User: The target is Glyoxalase-like domain-containing protein: MHRSRIGVVLIDHPDASYDASAAFWAGARGGARRSSEAPGAEPYESLDRLPGEVMLELQRTGAGTPPRVHLDIETDDVEAEVARVTALGATVHERREGYVILADPGGLLFCVVPVQTGDAFAQHATTWE

The starting antibody Fv, numbered sequentially along each chain, is: VH: QVQLQESGPGLVKPSETLSLTCTVSGFSVSKHNWHWVRQAPGKGLEWLGVILILGLTKYNTPFTSRLTISVDTSKNQFSLKLSSVTAADTAVYYCARGRGTYIDHWGQGTLVTVSS VL: EIVLTQSPDFQSVTPKEKVTITCRASQSVSKELHWYQQKPDQSPKLLIKHASKLVSGIPSRFSGSGSGTDFTLTINSLEAEDAATYYCQQQTDGLRTFGQGTKLEIK

In silico complex, binder last:
């Protein structure tokens, strides 16, 4: 028995387009970029959460990578969730320390990660047998 | 306490279809992925294929035209059909439960001999 | 197709020795490399998952390491009951393959 949900939506941009895109998406949500005035490459920054307390994140990716969106499934048991989604048809793309990158049956990459949303996870996650 | 038991004919004639059933005890067949693996006498393990909980199958490349794996949820069983068999298909056949990318439970295996 | 090549094919070993078995993949399989033990006339049994994670109930003398293309199974103090054939297995794009096996005999 374990719990999971789609807890993070990530907007990925390489460094060259990252700062402009972060400002754009903050404005598209009716706000301003919360803050990364420091030079330096934070790998992530948060925007206001979506309904259900789902995180919306900007991720700075490597040079030459295309802009994309990916989803993270957050879980209290990474290996149980990987077993669950591979039974549904996912394949493991790469196993990292603490999390796993997978492909759906069509080749779309997504991640299975530990809990990211704090108390919102307990409120919104589905329990699996 | 998951238990897997292969059943089916031990002797099959060339050109006919090899048909095996795996009866699953202690767990629902509908909640996991299920594999068939075989081992020719004195040889290594050969993965045949898997059926996933939504019915998608993946088969080892040499078998894509001859192999069918299916599930019968009402009997808590899954099965293998391998058509057009030859003596090269003589092997011990294992049914197995998958978890993630590995196999965590194996049946005891059943020898199938293909002989005229 | 991912080919797994094990070394050695066969090894005769003395109890209490350290035994090392290798598995090389024809291309990267990340950490999706698992080890199985098959004793004579028995079904295979999972020993190690994800290259290095020992399965519950398996003796701690077994260990695994590696990532990508090169993997190792180690038995640190061999016991007579470890006489068996050992297989590595990988997953890539939903397809599995096994290595050809390494047979260990105890002398």
């Amino acid at each position: 028995m374990h719990r999971s949900r789609i807890g993070v939506v990530l907007i990925d941009h390489p460094d060259a387009s990252y700062d402009a895109s972060a400002a754009f998406w903050a404005g598209a949500r009716g706000g301003a970029r919360r803050s990364s005035e420091a030079p330096g490459a934070e790998p992530y920054e948060s925007l206001d959460r979506l309904p259900g307390e789902v995180m919306l994140e900007l991720q700075r990716t490597g040079a030459g990578t295309p802009p994309r969106v990916h989803l993270d499934i957050e879980t209290d048991d990474v290996e149980a969730e990987v077993a669950r989604v591979t039974a549904l048809g996912a394949t493991v793309h790469e196993r990292r320390e603490g999390y796993v990158i997978l492909a759906d049956p069509g080749g779309l990459l997504f991640c299975v990660v530990p809990v990211q949303t704090g108390d919102a996870f307990a409120q919104h996650a589905t329990t699996w047998e | 306490q998951v238990q897997l038991q292969e059943s089916g004919p031990g002797l099959v004639k060339p050109s006919e279809t090899l048909s095996l059933t795996c009866t699953v005890s202690g767990f629902s067949v509908s909640k996991h992925n299920w594999h068939w693996v075989r081992q020719a006498p004195g040889k290594g393990l050969e993965w045949l294929g898997v059926i996933l909980i939504l019915g998608l199958t993946k088969y080892n490349t040499p078998f894509t035209s001859r192999l069918t794996i299916s599930v019968d949820t009402s009997k808590n069983q899954f099965s293998l059909k391998l058509s057009s068999v030859t003596a090269a298909d003589t092997a011990v056949y294992y049914c197995a439960r998958g978890r993630g990318t590995y196999i965590d439970h194996w049946g005891q295996g059943t020898l199938v001999t293909v002989s005229s | 197709e991912i080919v797994l090549t094990q070394s050695p094919d066969f090894q005769s070993v003395t109890p209490k020795e350290k035994v090392t078995i290798t598995c090389r993949a024809s291309q990267s399989v990340s950490k999706e490399l698992h080890w199985y033990q098959q004793k004579p006339d028995q079904s295979p049994k999972l020993l190690i998952k994800h290259a290095s994670k020992l399965v519950s109930g398996i003796p701690s003398r077994f260990s695994g390491s590696g990532s990508g293309t090169d993997f190792t199974l180690t038995i640190n103090s061999l016991e007579a009951e470890d006489a068996a054939t050992y297989y590595c297995q990988q997953q890539t794009d939903g397809l599995r393959t096994f290595g050809q096996g390494t047979k260990l005999e105890i002398k």

Advisor: All structures and binding effects here are computed, and would need experiments to confirm them.

User: What does heavy L52Y do in the first round?

Advisor: Heavy L52Y is predicted to bind far more tightly and becomes the baseline. In CDR-H2, leucine only grazes target Thr86, Ala87 and Gly89, whereas tyrosine packs against these and Leu88. The larger ring probably covers surface that leucine can hardly reach.

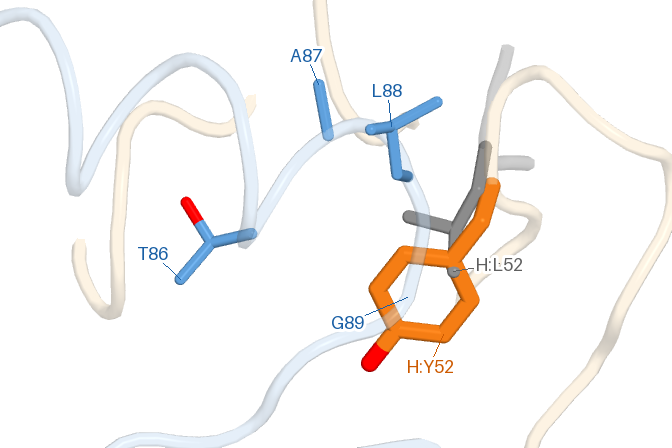
Heavy L52Y beside target Thr86 to Gly89, with the old side chain gray, the new one orange and target residues blue. These views use one predicted model apiece and draw its polar contacts as dashes; the text goes by what most predictions agree on, which may be fewer bonds.

User: What about heavy Y52N?

Advisor: Computed binding drops sharply, so tyrosine stays. The variant cannot be placed reliably, leaving its contacts unknown, but a small polar amide seems unlikely to replace the ring's packing along target Thr86 to Gly89.

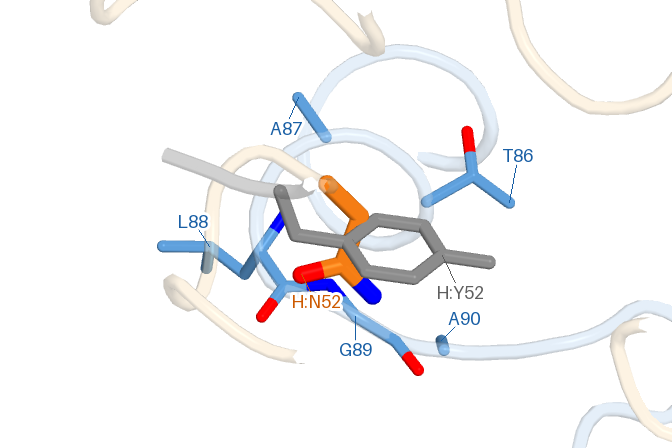
Heavy Y52N, laid onto the earlier design's pose, near target Thr86 to Ala90.

User: How does light Q91N fare?

Advisor: It is predicted to be very damaging and is dropped. Light Gln91 in CDR-L3 hydrogen-bonds to the backbone of target Val92. Asparagine has the same amide on a shorter stem and may fall short, although there is no dependable structure to show this.

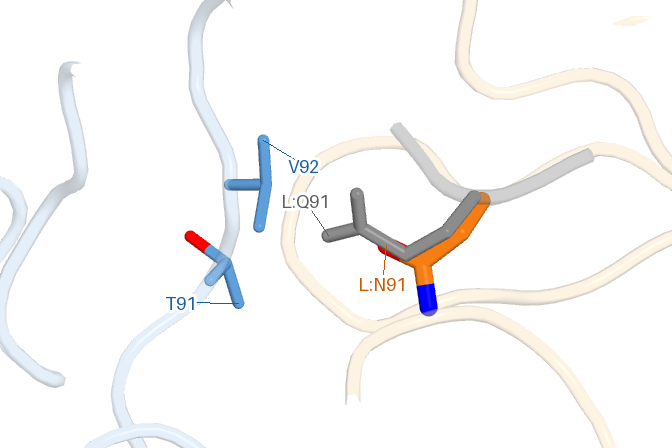
Light Q91N with target Thr91 and Val92.

User: And heavy G100S?

Advisor: This mutation is predicted to stabilize the complex and joins the baseline. Glycine in CDR-H3 brushes target Ala83 and Thr86, and serine extends that faint contact to Val82 and Arg95. With no firm new interaction, the contacts explain little. Serine may fill a small gap or make the loop less flexible.

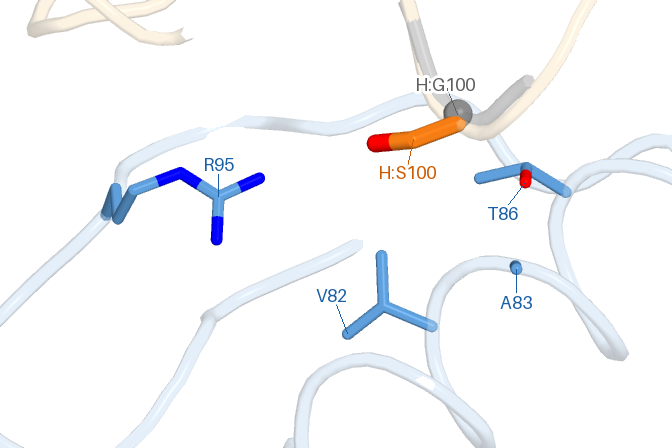
Heavy G100S among target Val82, Ala83, Thr86 and Arg95.

User: What happens with light S30D?

Advisor: The variant is expected to be a much weaker binder, so serine remains. Light Ser30 in CDR-L1 rests against target Glu94 and hydrogen-bonds to the backbone of Arg95. Aspartate keeps the bond but loses the packing, and neighbouring light Lys31 no longer lies against target Arg95. Repulsion between aspartate and Glu94 is a plausible cause.

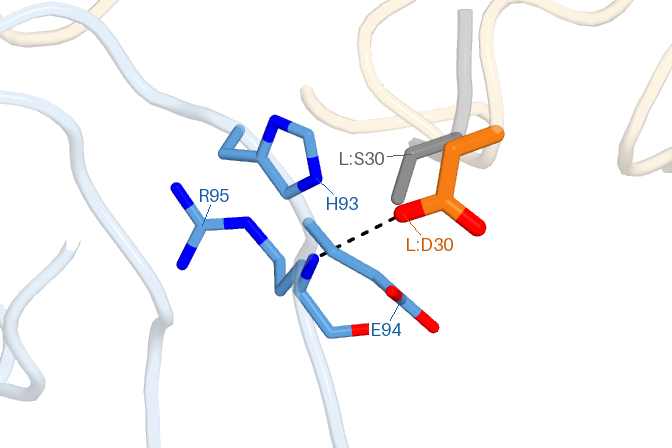
Light S30D next to target His93, Glu94 and Arg95.

User: What is the prediction for light E32L?

Advisor: It is predicted to destabilize the complex severely and is not kept. Light Glu32, also in CDR-L1, packs against target Val92 and forms a salt bridge with Arg95. The variant's placement is uncertain, but leucine cannot supply that charge pairing, which probably accounts for the loss.

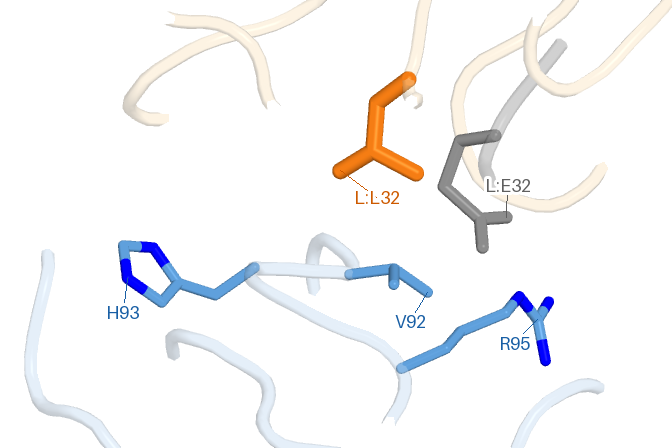
Light E32L with target Val92, His93 and Arg95.

User: How does light S30H compare with the baseline?

Advisor: It is predicted to bind far more weakly, and the baseline holds. Histidine still contacts target Glu94 but lacks serine's hydrogen bond to the Arg95 backbone. The ring may be too bulky to position a polar atom where the hydroxyl sits.

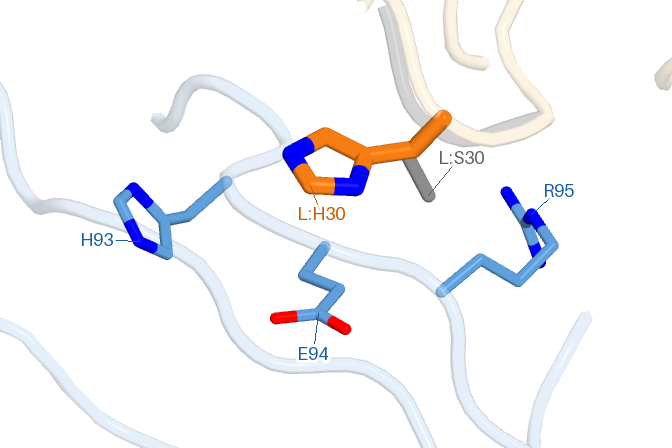
Light S30H beside target His93, Glu94 and Arg95.

User: And light S30N?

Advisor: Computed binding goes down, though less steeply than with aspartate or histidine, and serine stays. Asparagine preserves both the packing against target Glu94 and the bond to the Arg95 backbone, so the contacts do not explain the decline. The site may simply fit a smaller side chain best.

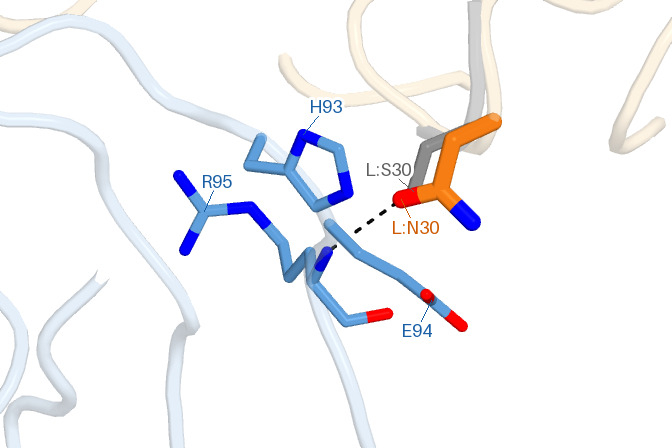
Light S30N near target His93, Glu94 and Arg95.

User: What does the round with light Q91M show?

Advisor: The mutation is predicted to be highly damaging and is discarded. Methionine trades glutamine's hydrogen bond to the target Val92 backbone for packing against target Thr91, while heavy Tyr52 loses its packing against target Thr86. Together with Q91N, this suggests that the position needs both glutamine's reach and its amide.

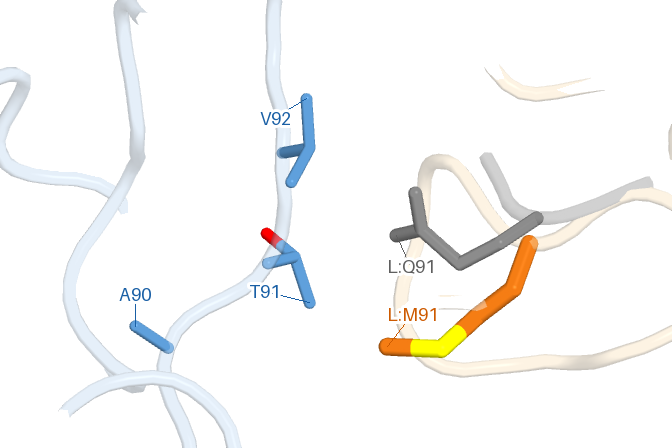
Light Q91M alongside target Ala90, Thr91 and Val92.

User: What about heavy R99D?

Advisor: A much weaker binder is expected, so arginine is retained. Heavy Arg99 in CDR-H3 lies against Ala83 on the target helix, which aspartate scarcely reaches. Packing between light Lys31 and target Arg95 also disappears, hinting at a disturbance that spreads across the interface.

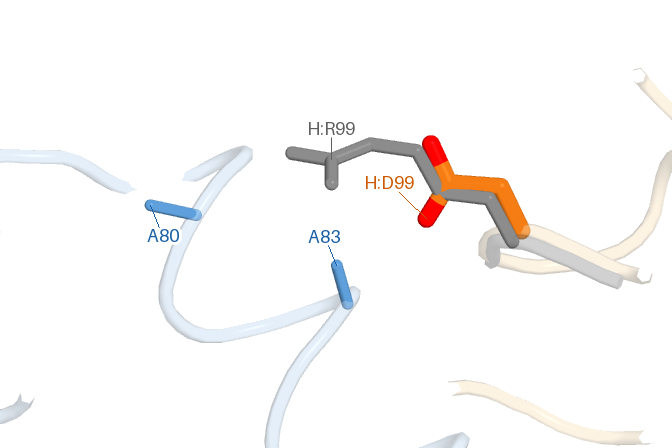
Heavy R99D with target Ala80 and Ala83.

User: And heavy R99I at the same position?

Advisor: It is predicted to be tolerated, with binding about level, and the baseline keeps arginine. Like aspartate, isoleucine only skims target Ala83, so reduced packing there cannot by itself explain R99D. A positive charge appears dispensable, and aspartate's negative charge or short polar side chain is the likelier problem.

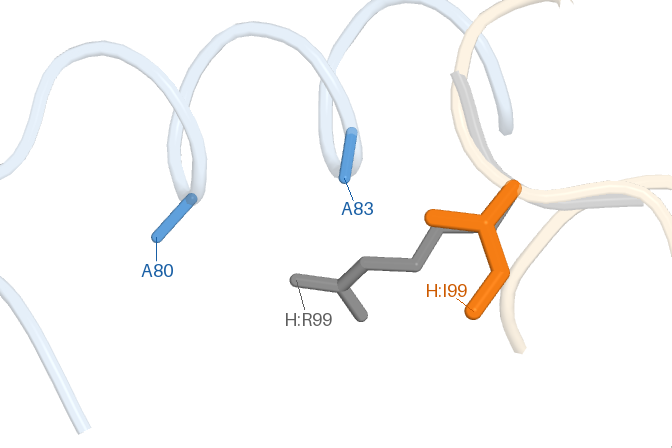
Heavy R99I near target Ala80 and Ala83.

User: How does heavy N33H turn out?

Advisor: Heavy N33H is predicted to be advantageous and is carried forward. Asparagine in CDR-H1 makes only glancing contact with target Thr86 and Ala87, while histidine settles against Ala87. Its flat ring probably offers a broader surface to the alanine's methyl group.

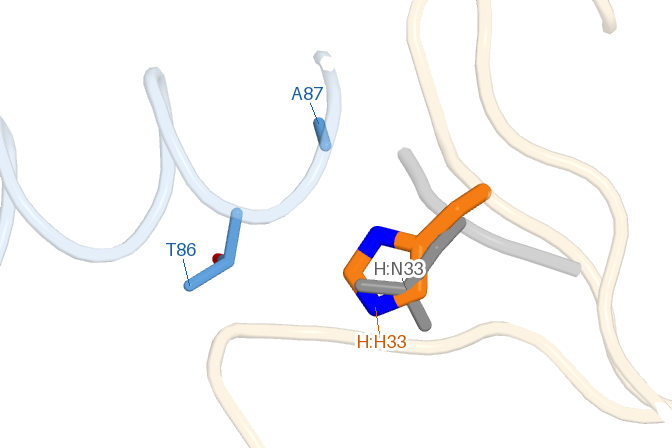
Heavy N33H beside target Thr86 and Ala87.

User: What does light S30R do on that baseline?

Advisor: Computed binding falls a long way, and the mutation is left out. Arginine packs against target His93 and Glu94, and bonds to the backbone of His93 instead of Arg95. Meanwhile, light Lys31 loses its packing against target Arg95, and light Gln91 its bond to target Val92. Accommodating the long side chain seems to cost the light chain more than it gains.

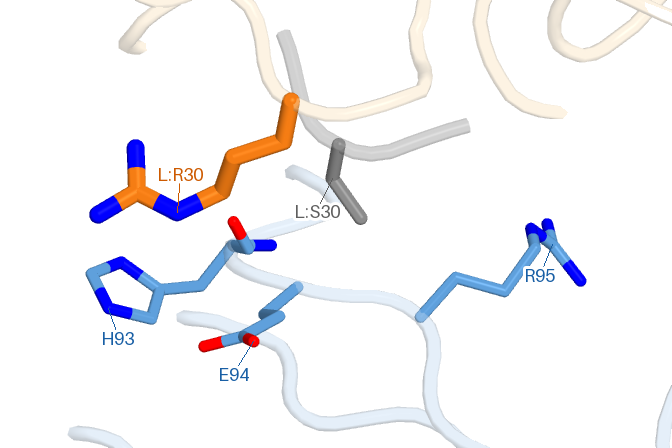
Light S30R with target His93, Glu94 and Arg95.

User: What about heavy I103L?

Advisor: Predicted binding is essentially unchanged, so isoleucine stays. Neither residue at this CDR-H3 position contacts the target consistently, which may be why swapping similar hydrophobic side chains matters little.

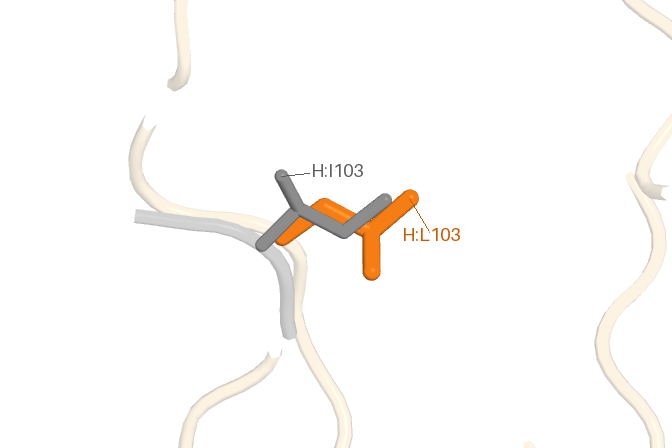
Heavy I103L, with no target residue close enough to draw.

User: Which design ranks best overall?

Advisor: The design carrying heavy N33H/L52Y/G100S is predicted to bind far more tightly than the start, with a confidently modelled interface. Its sequence is: VH: QVQLQESGPGLVKPSETLSLTCTVSGFSVSKHHWHWVRQAPGKGLEWLGVIYILGLTKYNTPFTSRLTISVDTSKNQFSLKLSSVTAADTAVYYCARGRSTYIDHWGQGTLVTVSS VL: EIVLTQSPDFQSVTPKEKVTITCRASQSVSKELHWYQQKPDQSPKLLIKHASKLVSGIPSRFSGSGSGTDFTLTINSLEAEDAATYYCQQQTDGLRTFGQGTKLEIK

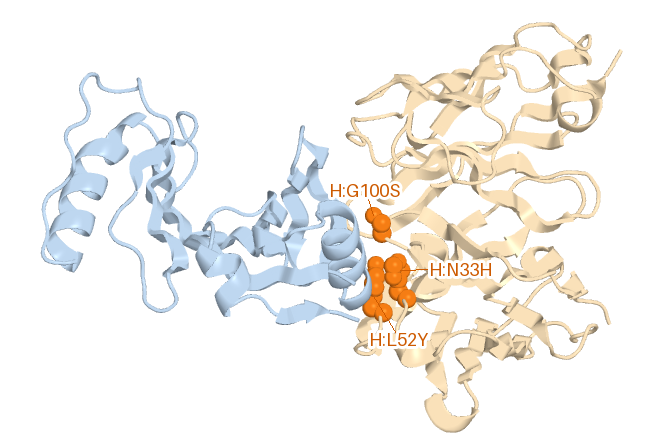
The whole final complex, with the target pale blue, the binder pale orange and the heavy N33H/L52Y/G100S side chains as orange spheres.

User: What does this target want from a binder?

Advisor: The predictions favor heavy-chain packing around the end of the target helix, at Ala87 and Leu88. Tyrosine suits heavy position 52 and histidine position 33, alongside hydrophobic Ile53 and Leu54, with Ile53 also forming a backbone hydrogen bond to target Ala87. Heavy Leu56 meets target Pro105. Serine is preferred to glycine at heavy position 100, while position 99 accepts arginine or isoleucine.

Along the target strand from Val92 to Arg95, they favor closely fitted polar light-chain residues: small Ser30 and longer Gln91 to bond with the target backbone, and acidic Glu32 to pair with Arg95, which light Lys31 and His50 also contact. They disfavor larger or charged residues at light position 30, a hydrophobic replacement for light Glu32, shortening light Gln91 or removing its amide, asparagine at heavy position 52, and aspartate at heavy position 99.